# Designing a minibinder against a bacterial ester cyclase

Target, a bacterial ester cyclase: MSDNNSEMANRLIAERKAVEKIYQAFSLHDPDLMDEAVTQDWKDIPLAPGQASGPEGLKPIIRGFIEAFPDVKITIHDLLQTPGKIAVRAEITGTHHGSFMGIEPTGKFVSIRLHEFHELNGERVTTTWHLEDWFGAFMQLGQFPPQG

Starting minibinder: MSRIERVREVLGDKIPGVDYEKLKEALKKAYPDEFAYVMIQIVQQLASLAETDPEEFEAYMSQLEAQLADYRKKGEEKKVDRLFAFLDLILDAM

Structure prediction before any mutation:
């Protein structure tokens, strides 16, 4: 048996990489990275209406972001980690060049604060709680409510 | 008292707070599901800020007032109507 410190270090690295792949699915415009990042029964909380559970549920949402913001990316500002749990303070950015929530393209840059808490099983994310600053986003786009 | 001032009072804990199940039902009736999902999160965010960061809450409420004023200045009457309809859903969900 490798020593417990080496196994724990490998676990922490693997868990951090899994969380980073969620954000890379947005930033690298590669929704299929979700298959490597999360478990098949992954819980995305809250679940959007019509969003399937697991990685397949988020892929259309990622594609929608890419269409609205062709330069979309997520930047991690802080990451706090203990075995099985990761908290992330992040930022979604993009330039509004496609229809988003009924808002016609404005050409404006948007920065959306993203706070997430993840649970992991040593390999993949099993649960994510997410909060986005949607109010701030629509104020930056200059249209509230967003429906057009 | 304006609708925005009334919403400030409801979310600012001056009168009974939002019944979120009632609000969810009202939003689902008024908006496509995807929009309703985002709109409920916005109300929950604002209510949380009213308690935990009153300065940011007031900044957001002031931005909302500025948005309304901008709509009126530009003659965007349909956007004014949509904003008022949203505020009324919050107020009706007390």
């Amino acid at each position: 048996m490798s020593d417990n410190n080496s196994e724990m270090a490998n676990r922490l690295i693997a868990e951090r990489k899994a969380v980073e792949k969620i954000y890379q699915a947005f930033s690298l415009h590669d929704p299929d990275l979700m298959d490597e990042a999360v478990t098949q029964d992954w819980k995305d909380i809250p679940l959007a209406p019509g969003q399937a559970s697991g990685p397949e549920g988020l892929k259309p949402i990622i594609r929608g972001f890419i269409e609205a913001f062709p330069d979309v990316k997520i930047t991690i500002h802080d990451l706090l980690q203990t075995p099985g749990k990761i908290a992330v303070r992040a930022e979604i950015t993009g330039t509004h060049h496609g229809s988003f929530m009924g808002i016609e393209p404005t050409g404006k840059f948007v920065s959306i604060r993203l706070h997430e808490f993840h649970e992991l099983n040593g390999e993949r994310v099993t649960t994510t709680w997410h909060l986005e600053d949607w109010f701030g986003a629509f104020m930056q786009l200059g249209q509230f409510p967003p429906q057009g | 008292m304006s609708r925005i001032e009334r919403v400030r009072e409801v979310l600012g804990d001056k009168i009974p707070g939002v019944d979120y199940e009632k609000l969810k039902e009202a939003l689902k009736k008024a908006y496509p599901d995807e929009f309703a999902y985002v709109m409920i999160q916005i109300v929950q965010q604002l209510a949380s800020l009213a308690e935990t960061d009153p300065e940011e809450f007031e900044a957001y409420m002031s931005q909302l007032e500025a948005q309304l004023a901008d709509y009126r200045k530009k003659g965007e009457e349909k956007k004014v109507d949509r904003l008022f309809a949203f505020l009324d859903l919050i107020l009706d969900a007390m």

Every structure here is computed, and every statement about binding is inferred from those models rather than measured.

## Helix 3 and the target's P46–P49 loop

Judged against the running best, at first the starting design, Y31→I/Y37→N confers greatly diminished predicted binding. In binder helix 3, Y37 lies against the target's P46, L47, A48 and P49 and hydrogen-bonds to the P46 backbone. The small, polar asparagine only grazes P49. The binder's loop residue I31 picks up target G148, probably little compensation for losing a broad aromatic face.

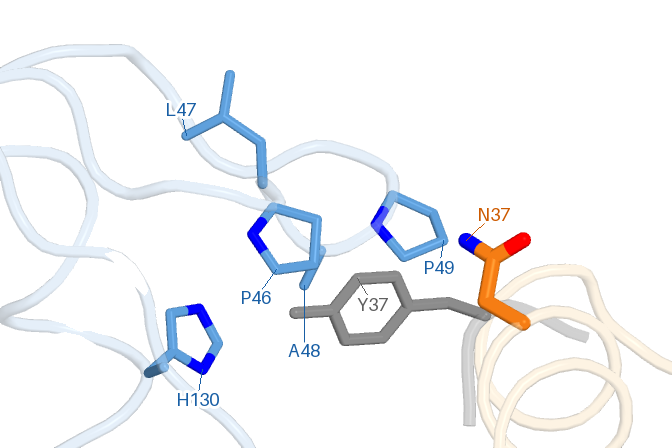
Y37→N beside target P46–P49 and H130, with the old side chain gray, the new one orange and target residues blue. Each close-up shows one of several predicted models, with close polar atoms joined by dashes; the text counts only contacts that most of the models share.

Due to Y37→L/L83→M, the modelled interaction is undermined. Leucine is hydrophobic but touches only P46 of the target loop and cannot supply tyrosine's hydrogen bond. In binder helix 5, M83 keeps the original contacts with target F144 and P145, making position 37 the likelier cause.

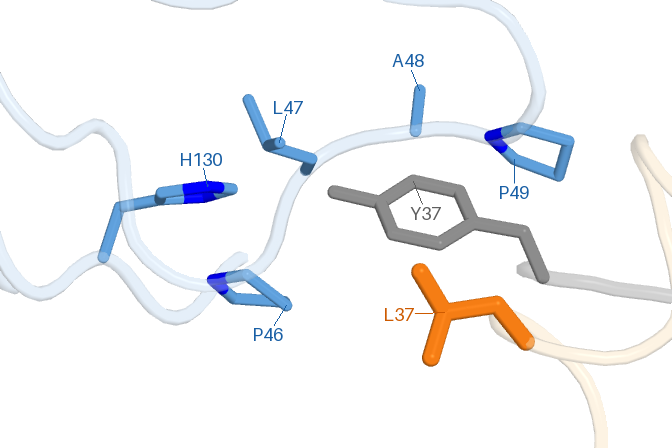
Y37→L beside target P46–P49 and H130.

## Around the target's R113, D133 and aromatic patch

When L46→Q/E56→Y is applied, predicted contact with the target should weaken sharply. Binder L46, in helix 3, rests on target F135, which the polar glutamine hardly reaches. In helix 4, E56 forms a salt bridge with target R113, whereas tyrosine offers only a neutral hydrogen bond. Binder Q45 also lets go of target D133. Lost packing and lost charge pairing may both matter.

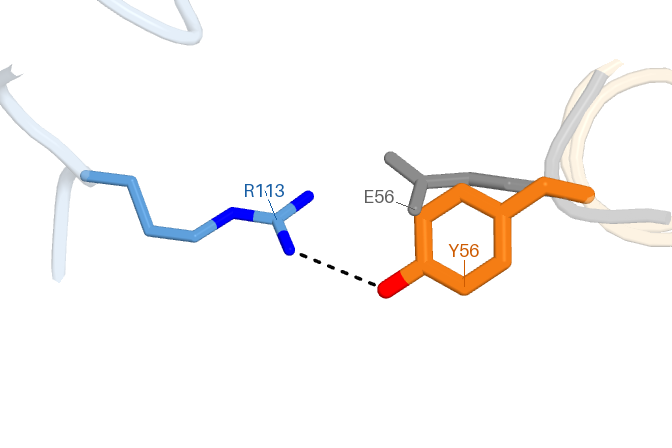
E56→Y beside target R113.

The I42→M/Q63→L variant's affinity for the target is estimated to be far lower than that of the running best. I42, in binder helix 3, nestles among the target's aromatic W134, F135, F138 and F144. Methionine loses F138, perhaps because its flexible, unbranched chain fills the space differently. In helix 4, L63 only brushes target M139, against which Q63 packs.

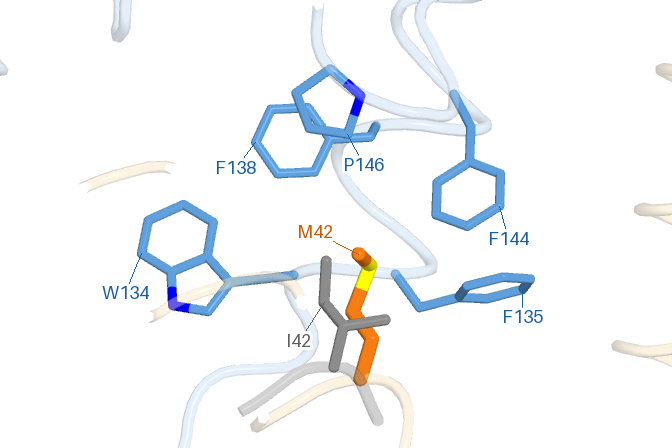
I42→M among target W134, F135, F138, F144 and P146.

If I42→K/Q45→V goes ahead, the running best is expected to remain much the better binder. The model cannot place this variant reliably, so its new contacts are unknown. Chemistry suggests two problems in helix 3: lysine brings a charge to the target's hydrophobic patch, and valine cannot replace Q45's hydrogen bond to target D133.

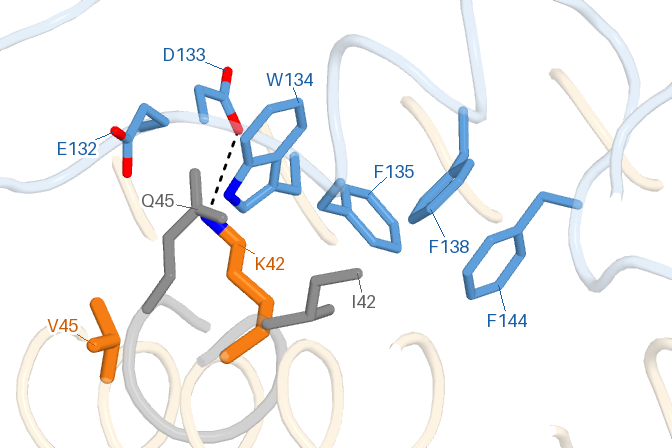
I42→K/Q45→V with target E132, D133, W134, F135, F138 and F144.

## The target's P46–P49 loop and C-terminal tail

Judged against the running best, Y37→L/L64→W confers much poorer computed binding. This time L37 retains only P49 of the target loop. In binder helix 4, W64 touches target F135 and F144 as leucine does, but binder M39 and Y71 lose their hold on F144. The bulky indole may displace its neighbors, adding to the loss at 37.

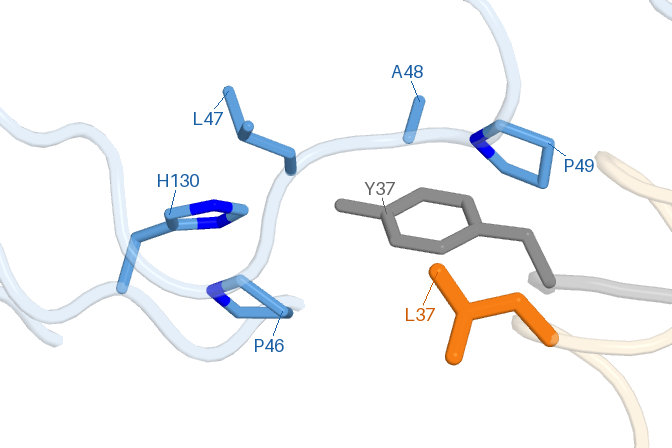
Y37→L next to target P46–P49 and H130.

Due to Q67→Y/K79→Y, the predicted interaction is severely undermined. In binder helix 4, Q67 skims target G142 and Q143, while Y67 finds no lasting partner. In helix 5, Y79 turns lysine's faint contact with Q143 into packing and a hydrogen bond. However, binder L64 loses target F144 and Y37 loses its hydrogen bond, so the local gain may come at the expense of the wider fit.

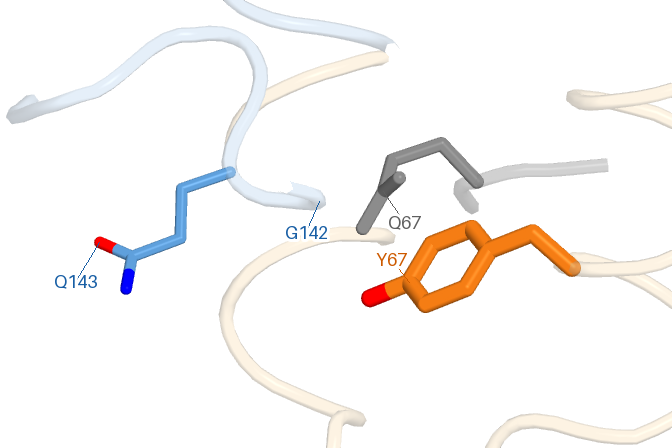
Q67→Y near target G142 and Q143.

When R82→A/L83→H is applied, modelled binding should weaken greatly. Both positions lie in binder helix 5, where arginine and alanine at 82 each touch the target's tail only lightly. L83 packs against target F144 and P145, but histidine keeps just P145. Its polar ring is plausibly a poorer partner for phenylalanine.

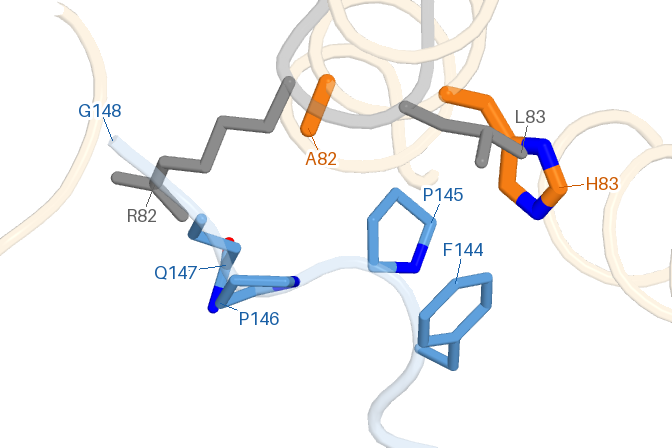
R82→A/L83→H beside the target's F144–G148.

The Y37→F/Y71→R variant's affinity is estimated to be lower than that of the running best. F37 preserves the packing along target P46–P49 but lacks the hydroxyl that bonds to P46. In binder helix 4, R71 hydrogen-bonds to the target's F144 backbone just as tyrosine does. With so much retained, the contacts do not settle which edit is responsible.

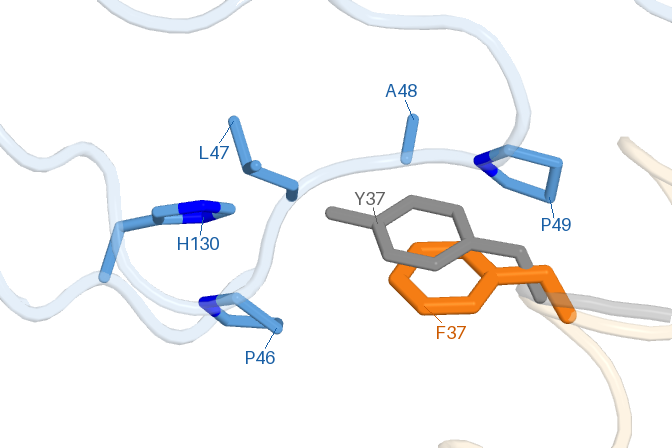
Y37→F beside target P46–P49 and H130.

## The binder's contacts around target F144

If I42→L/L83→A goes ahead, the running best is predicted to stay far ahead as a binder. No trustworthy bound arrangement emerges. Leucine changes the branching of the binder residue facing the aromatic patch, while alanine removes most of the side chain resting on target F144 and P145. Either could loosen the hydrophobic fit.

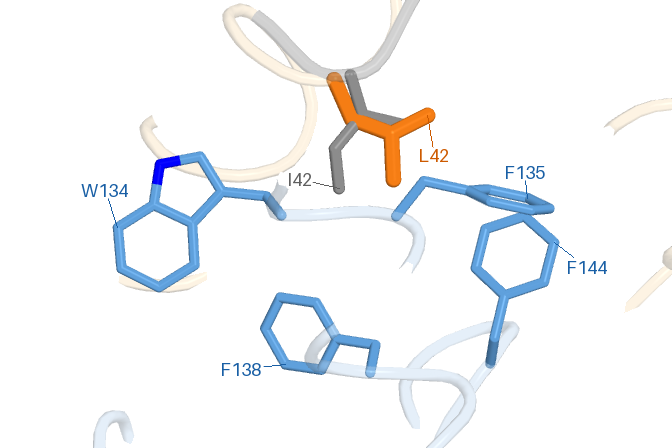
I42→L with target W134, F135, F138 and F144.

## The binder loop leading into helix 3

Judged against the running best, P32→T/Y37→I confers diminished predicted binding. Binder P32 has no stable target contact, and threonine adds only a glancing one with G148. I37 touches target P49 alone and loses the hydrogen bond. Like leucine, isoleucine seems unable to cover the stretch spanned by a flat ring.

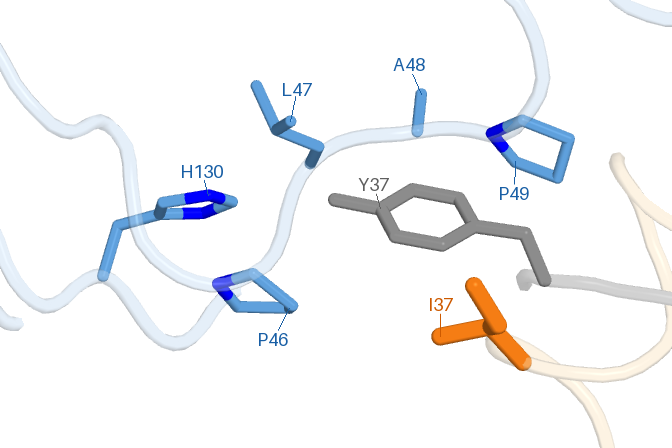
Y37→I beside target P46–P49 and H130.

Due to Y31→W/F35→I, the modelled interaction is reinforced. Where binder Y31 scarcely reaches target P145, tryptophan packs against it and hydrogen-bonds to the P146 backbone. An indole suits this proline-rich tail, offering both a broad face and an NH donor. In helix 3, I35 keeps target M101 and trades Q147 for P146, although binder M39 loses some packing. The edits' separate contributions are unknown. This design replaces the starting one as the running best, and both edits carry forward.

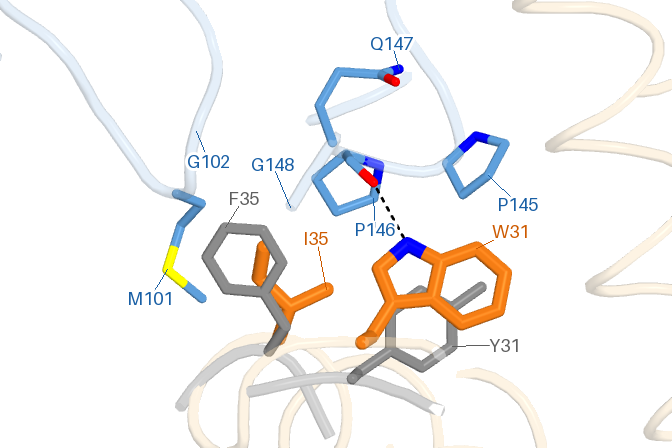
Y31→W/F35→I with target M101, G102 and P145–G148.

## Helices 3, 4 and 5 across the interface

When Y37→I/F86→I is applied, the predicted hold on the target should weaken. Once more I37 keeps only P49 of the target loop. In binder helix 5, position 86 gives up ring-to-ring packing with target F144 and touches P145 instead, and W31 loses its hydrogen bond. Removing either aromatic side chain could account for the decline.

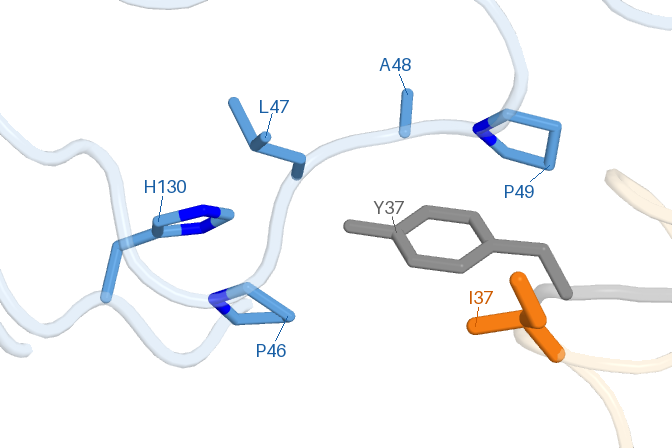
Y37→I next to target P46–P49 and H130.

The P32→S/L64→F variant's affinity is estimated to fall far below that of the running best. Binder P32 now packs against target G148, which serine merely skims. F64 keeps leucine's partners, target F135 and F144, while the hydrogen bonds of nearby binder Q67 and Y71 rearrange. The contacts explain little of so large a drop, though a floppier loop or crowding at 64 might contribute.

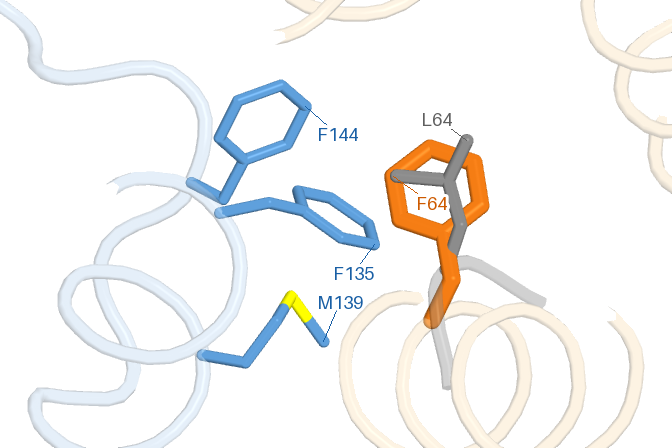
L64→F among target F135, M139 and F144.

If Y37→F/Y60→R goes ahead, the running best is expected to be outperformed as a binder. F37 again covers target P46–P49 without the hydrogen bond. In binder helix 4, Y60 hydrogen-bonds to target R113 and D133 and packs against F135. Arginine keeps that packing and forms a salt bridge with D133, although it sits near the like-charged R113. Binder Q45 moves its hydrogen bond from D133 to the target's E132 backbone. The salt bridge is a plausible source of the gain, but neither edit is tested alone. Both are kept.

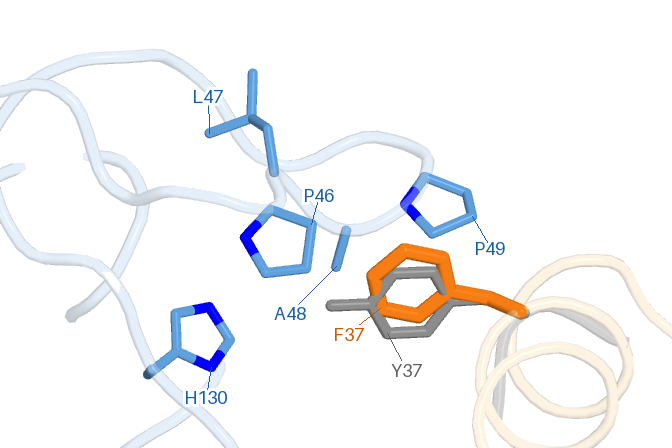
Y37→F alongside target P46–P49 and H130.

## The complete interface

The best design overall carries Y31→W/F35→I/Y37→F/Y60→R. It has a confidently modelled interface and is predicted to bind far better than the starting design.

Final minibinder: MSRIERVREVLGDKIPGVDYEKLKEALKKAWPDEIAFVMIQIVQQLASLAETDPEEFEARMSQLEAQLADYRKKGEEKKVDRLFAFLDLILDAM

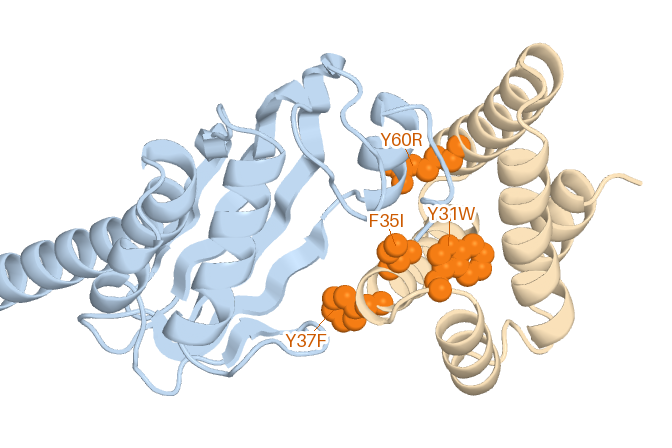
The whole final complex, with the target pale blue, the binder pale orange and side chains that differ from the start as orange spheres.

## What this target wants

Because every design changes two residues, the preferences at individual positions are inferences. The predictions favor a hydrophobic center, with binder V38, I42 and L64 against the target's W134, F135, F138 and F144, and binder L83 and F86 also covering F144. Designs with methionine, leucine or lysine at 42, a large ring at 64, or histidine or alanine at 83 all fare much worse.

Along target P46–P49, the predictions favor an aromatic ring at binder position 37 over asparagine, leucine or isoleucine, and the hydroxyl appears dispensable. At the target's tail they favor binder W31 together with I35, while retaining P32 and the backbone hydrogen bond from Y71. At the polar edge they favor binder R60 opposite target D133, with Q45 hydrogen-bonding nearby and the acidic E56 left in place. They argue against putting charge into the aromatic patch, or adding bulk that wins a local contact while disturbing established ones.